A nanobody against a DUF86 domain-containing protein

The target is a DUF86 domain-containing protein from Phaeodactylibacter sp. The site considered here runs from its Arg72 to its Thr92, a mostly helical stretch that mixes charged, polar and hydrophobic side chains. All structures and effects on binding described below come from computation, and none has been measured.

Target sequence: MRRKPQDKERLEHILEAANNIQEFTEGVSYEEYLQNKVLQYAIVKNFEIIGEAAHHLTKELKEKTKDKIEWRKITAFRHILVHDYWMIDFETVWNSKETKLDSLIEEVEKVIAGL

Starting nanobody sequence: QVQLQESGGGLVQAGGSLRLSCAASERIDDSGAMGWFRQGPGKEREFAAAIYILVDITYYADSVKGRFTISRDNDKNTVYLQMNSLKPDDTAVYYCAAIVDEDAPGVNRESKYDYWGQGTQVTVSS

The two are predicted to dock like this:
């Protein structure tokens, strides 16, 4: 991988943003989340960071890892959050955190370790 | 050049249900979206519902939220609009539309849609 330092930095940005979401939601119920606009937008911002960093990963890295990490969905989600900001469905944002985030962290850690 | 064909329109009594279908002549890229717009008598065409294909995220106009459900069958290149609890105000020509570009922002914006069907009439009687 000729661009290893650039891809590694982008992957580290993904991990930092994903870990931020986990930290911000530690001990927070869905009901509490729905009542907390600051938290809602903090989570959205970190999902946008994840998608932006993923967008800038090399095509080589994305092709090599696509069986474990759904890069196209990650960047599509960011695109929706940025471009449809007036229609953000905060239940969908919460569900993405609940169902996708742990797996993303685990797989990105593995990718970084193999660099 | 995608062609869209709506079906399932017709006359239904208020409180009833109807399911619209829209078949695309070819597969819409996963980065795109499909949606439904409607135009009532003497009114401007307005957004009703849309779905982002890759992530299956749905959006609804406030006037139909909770009553209408958009869904799709990827194997058949078909999107559906399940319309429940229909009201006379839902009377309109319903248009299927598609966004085929990866940069598919603003699914509620008519100007963002690349392809349009011919429309199917839905009439809700009291």
């Amino acid at each position: 991988m000729r661009r290893k330092p650039q891809d590694k930095e982008r992957l580290e940005h993904i991990l930092e943003a994903a870990n931020n979401i986990q930290e911000f939601t530690e001990g927070v119920s869905y009901e509490e989340y729905l009542q907390n606009k600051v938290l809602q937008y903090a989570i959205v911002k970190n999902f946008e960071i994840i998608g932006e960093a993923a967008h800038h990963l090399t095509k080589e890295l994305k092709e090599k890892t696509k069986d474990k990490i759904e890069w196209r969905k990650i960047t599509a989600f960011r695109h929706i959050l940025v471009h449809d900001y007036w229609m953000i469905d905060f239940e969908t944002v919460w569900n993405s955190k609940e169902t996708k985030l742990d797996s993303l962290i685990e797989e990105v850690e593995k990718v970084i370790a193999g660099l | 050049q995608v062609q869209l064909q709506e079906s399932g329109g017709g006359l239904v009594q208020a409180g009833g249900s109807l399911r619209l279908s829209c078949a695309a002549s070819e597969r819409i890229d996963d980065s795109g979206a499909m949606g439904w717009f409607r135009q009532g008598p003497g009114k401007e065409r307005e957004f009703a519902a849309a779905i982002y294909i890759l992530v299956d995220i749905t959006y609804y106009a406030d006037s139909v939220k909770g009553r209408f459900t958009i869904s799709r069958d990827n194997d058949k290149n078909t999107v559906y609009l399940q319309m429940n609890s229909l009201k006379p105000d839902d009377t309109a020509v319903y248009y299927c539309a598609a966004i085929v570009d990866e940069d598919a922002p603003g699914v509620n914006r008519e100007s963002k849609y690349d392809y349009w069907g011919q429309g199917t009439q839905v009439t809700v009687s009291s």

Residues are numbered sequentially along each chain, without an antibody numbering scheme. Every change is in the nanobody, and each variant is compared with the parent sequence, the best design up to that point. The starting nanobody has no reliable modelled pose, so its residues have no contacts that can be assigned.

Leu54Arg replaces a hydrophobic side chain in CDR2 with a long, positively charged one. Computed binding goes down. The variant has no dependable pose either, so contacts cannot explain the difference.

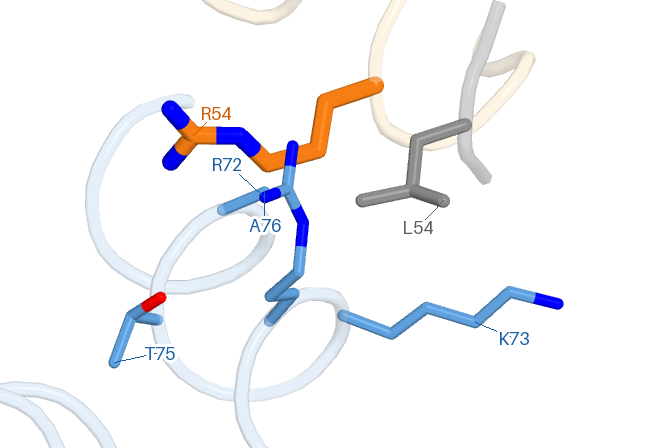
Leu54Arg near target Arg72, Lys73, Thr75 and Ala76, with the old side chain in gray, the new one in orange and target residues in blue. Throughout, dashed lines are the polar contacts of just the one model drawn; only those that persist from model to model count as bonds in the text.

Asp30Glu+Leu54Ile lengthens an acidic side chain in CDR1 and moves the branch point of the CDR2 leucine. Although both changes are conservative, the pair is predicted to impair binding, and the placement of the nanobody stays uncertain.

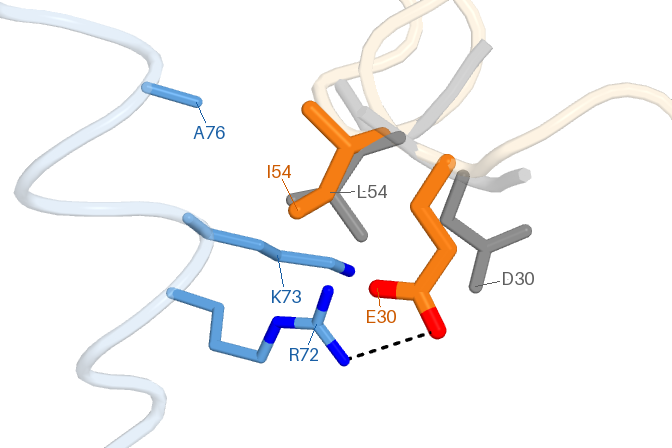
Asp30Glu+Leu54Ile, with target Arg72, Lys73 and Ala76.

In CDR3, Asp103Glu+Val107Phe extends an acid and puts an aromatic ring in place of a small branched group. The result is a predicted loss, again with no settled pose to interpret.

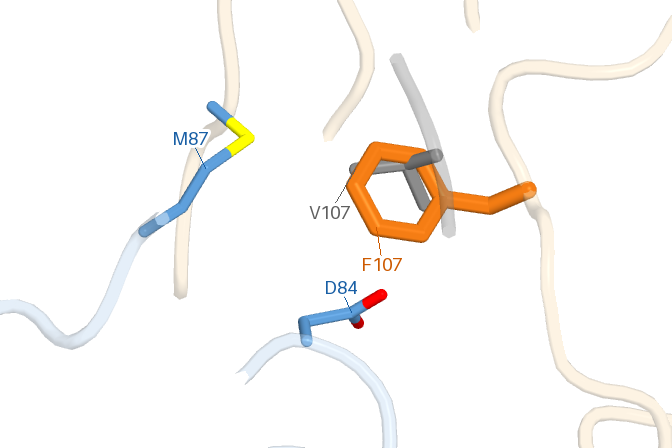
The Val107Phe change, with target Asp84 and Met87.

Tyr52Val+Tyr59Gln removes two aromatic rings from CDR2, leaving a short hydrophobic group and a polar amide. Predicted binding is weaker, and the model still cannot place the nanobody with confidence.

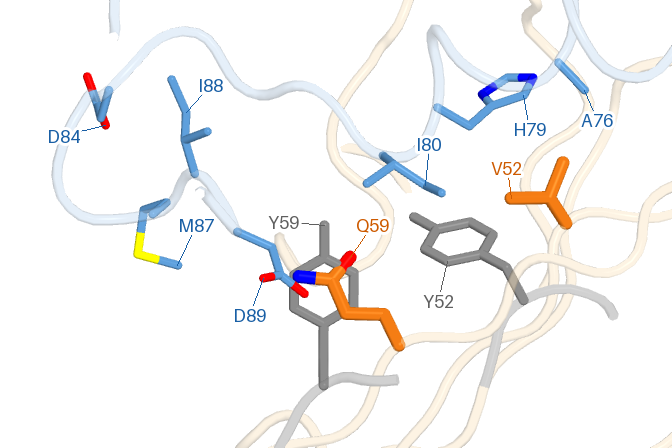
Tyr52Val+Tyr59Gln among target residues including Ile80, Asp84 and Met87.

Asp30Glu+Tyr52Ala combines the longer CDR1 acid with a cut to a single methyl group at position 52. This is predicted to be harmful, and no clear binding mode emerges.

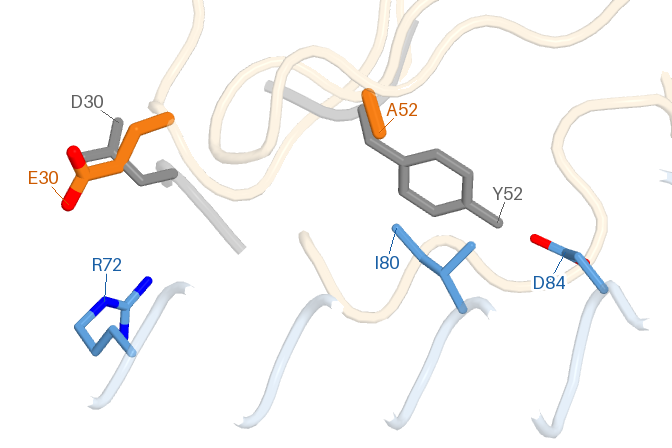
Asp30Glu+Tyr52Ala, with target Arg72, Ile80 and Asp84.

Ser31Asn+Glu102Tyr enlarges a polar CDR1 residue and trades a negative charge in CDR3 for an aromatic ring. Computed binding goes down, for reasons the uncertain pose does not reveal.

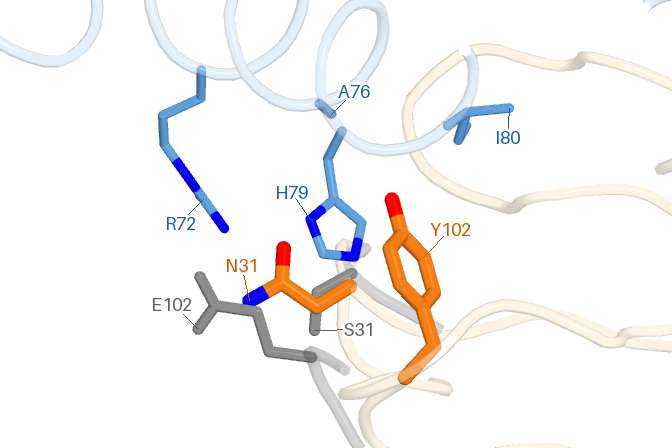
Ser31Asn+Glu102Tyr, with the old binder laid onto the new pose beside target Arg72, Ala76, His79 and Ile80.

Tyr52Phe+Leu54Ala takes the hydroxyl off one CDR2 side chain and shortens another. The pair is predicted to impair binding and leaves the pose unresolved. The starting sequence remains the parent.

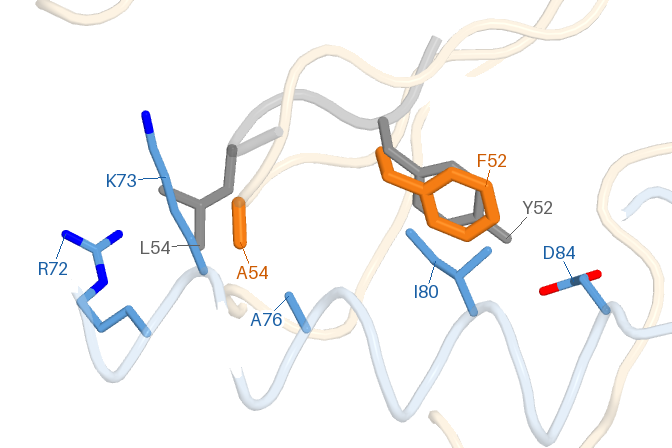
Tyr52Phe+Leu54Ala, with target Arg72, Lys73, Ala76, Ile80 and Asp84.

Pro105His exchanges a rigid CDR3 proline for an imidazole that can both stack and form hydrogen bonds. The predicted gain is large, and the variant becomes the parent sequence. The nanobody now has a defined pose, with its His105 lying against target His83. That contact probably helps, and removing the proline may also let the loop take a shape that fits the site.

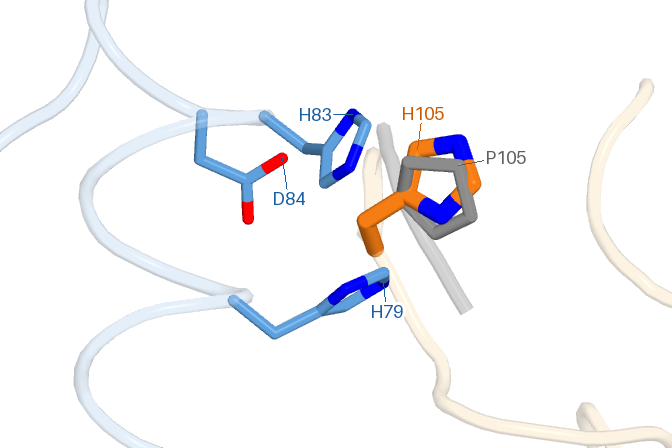
Pro105His, with target His79, His83 and Asp84.

Gly106Tyr adds a large side chain to the next CDR3 residue, whose backbone is hydrogen-bonded to target Asp84. Predicted binding is weaker. The bond survives and the new ring rests on target Trp86, so the contacts alone do not account for the loss. The loop may need a backbone geometry that glycine adopts most easily.

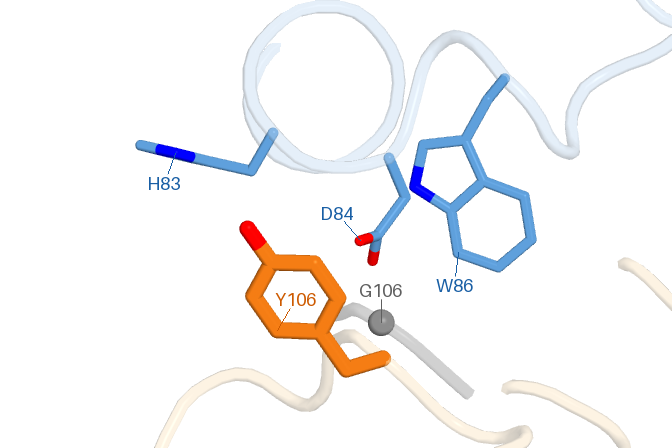
Gly106Tyr, with target His83, Asp84 and Trp86.

Asp103Leu+Ala104Val makes CDR3 more hydrophobic. Asp103 packs against target His79 and forms a backbone hydrogen bond with it, while Ala104 only grazes target His79 and Ile80. Computed binding goes up, and both changes enter the parent sequence. Leu103 keeps the packing without the hydrogen bond, and Val104 remains marginal. Elsewhere, nanobody His105 gains contact with target His79, and nanobody Val107 with target Met87. A leucine is plausibly easier to bury here than a charged aspartate, but the two changes cannot be credited separately.

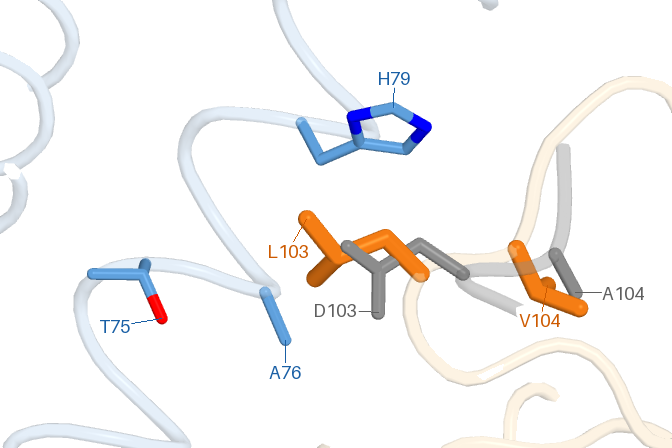
Asp103Leu+Ala104Val, with target Thr75, Ala76 and His79.

Tyr52Asp+Ile57Val alters two CDR2 contacts. Tyr52 lies against target Ile80 and Met87 and hydrogen-bonds to Asp84, while Ile57 sits on target Phe77 and Thr92. The predicted loss is large, and the defined pose disappears. An aspartate could repel target Asp84, and both replacements offer less hydrophobic surface, so either or both may be responsible.

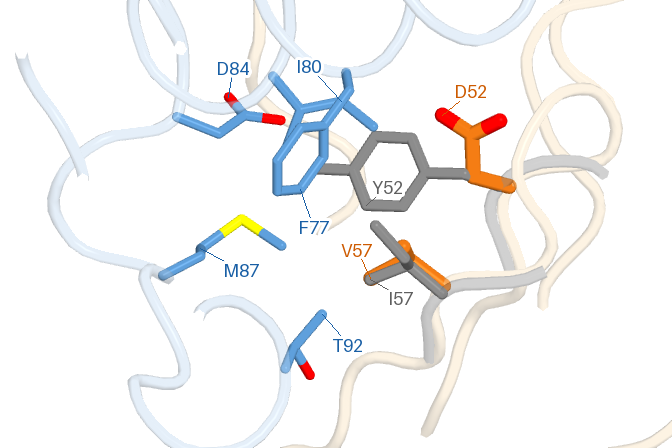
Tyr52Asp+Ile57Val laid onto the parent's pose, with target Phe77, Ile80, Asp84, Met87 and Thr92.

Val55Phe+Asn108Leu enlarges a CDR2 residue that rests on target Lys73 and replaces a CDR3 amide that just brushes target Trp86. Predicted binding is much weaker, and the nanobody can no longer be placed reliably. The phenyl ring may be too bulky to fit against the helix, although an effect of Leu108 cannot be excluded.

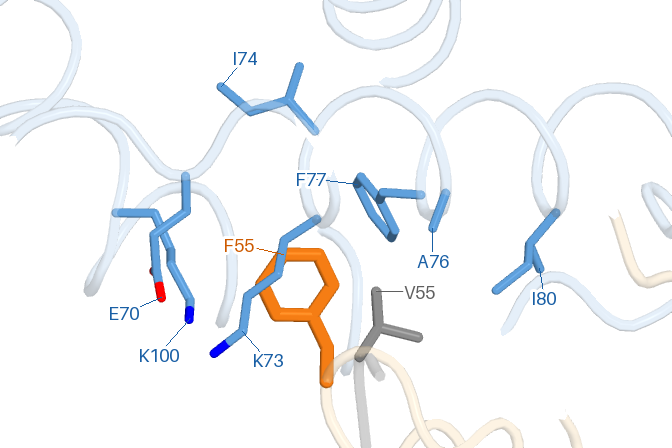
The Val55Phe change laid onto the parent's pose, with target residues including Lys73, Ala76 and Phe77.

Tyr52Lys+Tyr59Val replaces the tyrosine that meets target Ile80, Asp84 and Met87, together with a second tyrosine that packs against Met87. Computed binding goes down sharply, and the pose is lost. Lysine could in principle pair with target Asp84, but a flexible, charged chain is probably a poor substitute for a ring on this partly hydrophobic surface. The share due to Val59 is unknown.

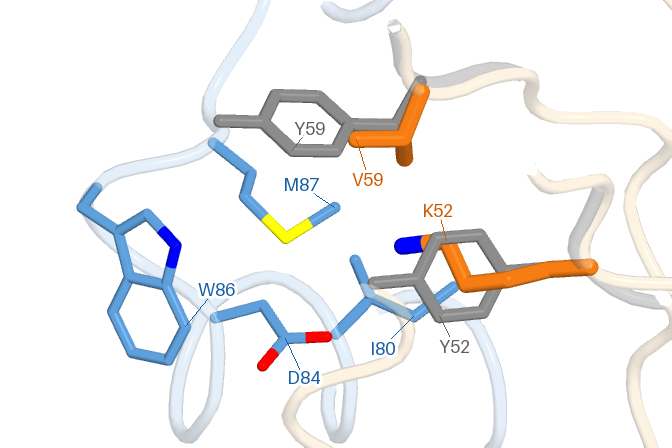
Tyr52Lys+Tyr59Val laid onto the parent's pose, with target Ile80, Asp84, Trp86 and Met87.

Tyr52Met+Tyr59Arg exchanges the same two rings, both in contact with target Met87, for a flexible hydrophobic chain and a basic one. This is predicted to be harmful, though a pose persists. Met52 keeps only the contact with target Ile80, and Arg59 merely skims Ile80, Asp84, Met87 and Asp89. Nanobody Asp29 loses a salt bridge to target Arg72, while Val55 and Val107 lose their packing on target Lys73 and Met87, respectively. Methionine seems to replace only part of the tyrosine's role, with the pair of changes loosening the wider interface.

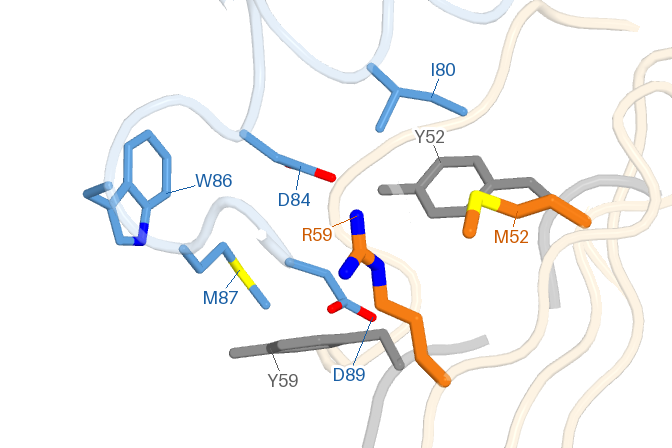
Tyr52Met+Tyr59Arg, with target Ile80, Asp84, Trp86, Met87 and Asp89.

Gly106Ala adds just a methyl group to the residue whose backbone bonds to target Asp84. The change is predicted to impair binding. That bond remains and nanobody Tyr59 gains one to the backbone of target Met87, but nanobody Val107 no longer packs on Met87. Since a small and a large side chain both give predicted losses, the loop probably relies on glycine's compactness or conformational freedom.

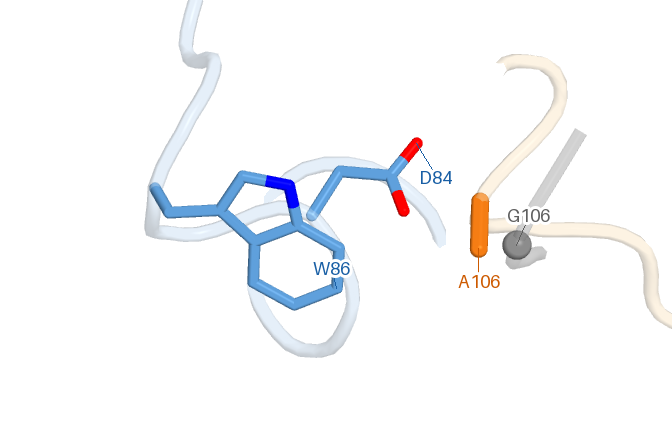
Gly106Ala, with target Asp84 and Trp86.

Ile57Thr puts a smaller, polar side chain in place of the one covering target Phe77 and Thr92. Computed binding goes down steeply. Thr57 loses Phe77 and hardly reaches Thr92, and nanobody Val107 comes away from target Met87. New packing of nanobody Val55 on target Ala76 and a backbone hydrogen bond from Leu103 to target His79 do not compensate. This single change suggests that position 57 needs enough hydrophobic bulk to reach Phe77, which also fits the result for the variant containing valine there.

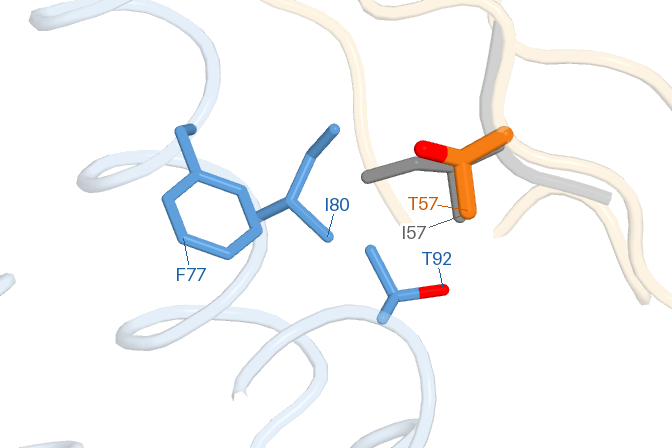
Ile57Thr, with target Phe77, Ile80 and Thr92.

Ile28Thr+Tyr59Thr changes a CDR1 residue with no persistent target contact and the CDR2 tyrosine that packs on target Met87. Predicted binding is much stronger, and both changes are kept. Thr28 still makes no lasting contact, whereas Thr59 both packs against Met87 and hydrogen-bonds to its backbone. Nanobody Asp30 gains a salt bridge to target Arg72, framework Phe47 meets target Met87, and Val55 meets target Ala76. The shorter side chain at 59 may let the nanobody settle closer, though an indirect contribution from Thr28 is possible. The other replacements at 59 all came with a change at 52, so they say little about this position alone.

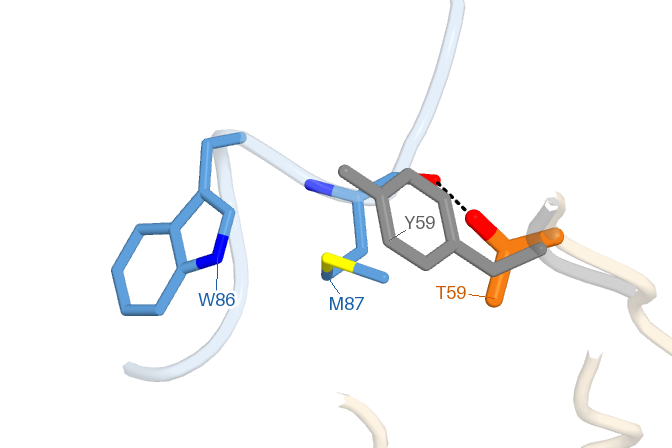
The Tyr59Thr change, with target Trp86 and Met87.

The best design overall carries Ile28Thr+Tyr59Thr+Asp103Leu+Ala104Val+Pro105His. Its predicted binding is far stronger than that of the start, and its interface is modelled with confidence.

Final nanobody sequence: QVQLQESGGGLVQAGGSLRLSCAASERTDDSGAMGWFRQGPGKEREFAAAIYILVDITTYADSVKGRFTISRDNDKNTVYLQMNSLKPDDTAVYYCAAIVDELVHGVNRESKYDYWGQGTQVTVSS

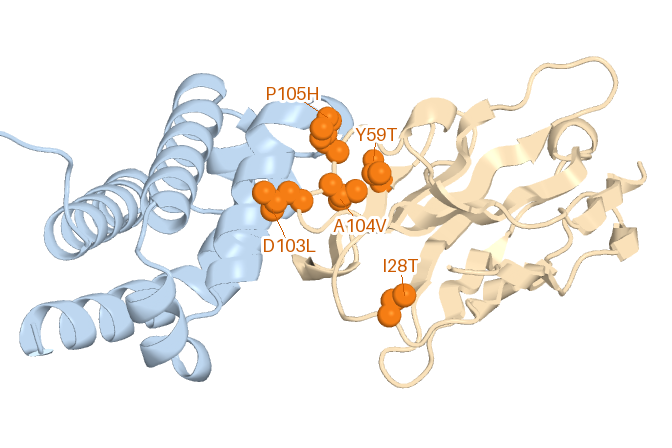
The whole final complex, with the target in pale blue, the nanobody in pale orange and side chains that differ from the start as orange spheres.

On this target, the predictions favor hydrophobic packing along the helical site, supported by a few polar contacts. In CDR2, they favor a tyrosine at 52 that covers target Ile80 and bonds to Asp84, an isoleucine at 57 against target Phe77 and Thr92, and a small, hydrogen-bonding threonine at 59 beside target Met87. Nanobody Phe47, Val107 and Asn108 also surround that methionine, while the aliphatic Leu54 and Val55 lie along the helix near target Lys73. In CDR3, they favor a leucine at 103 on target Thr75, Ala76 and His79, a histidine at 105 that packs on target His83 and bonds to His79, and a glycine at 106 whose backbone meets target Asp84. The acidic nanobody residues Asp30 and Glu102 pair with target Arg72.

The clearest things to avoid, by the same predictions, are proline at 105, added side-chain bulk at 106, a smaller polar residue at 57 and arginine at 54, the last judged without a reliable pose. Replacing Tyr52 or enlarging Val55 also looks unfavorable, though that evidence comes only from paired changes.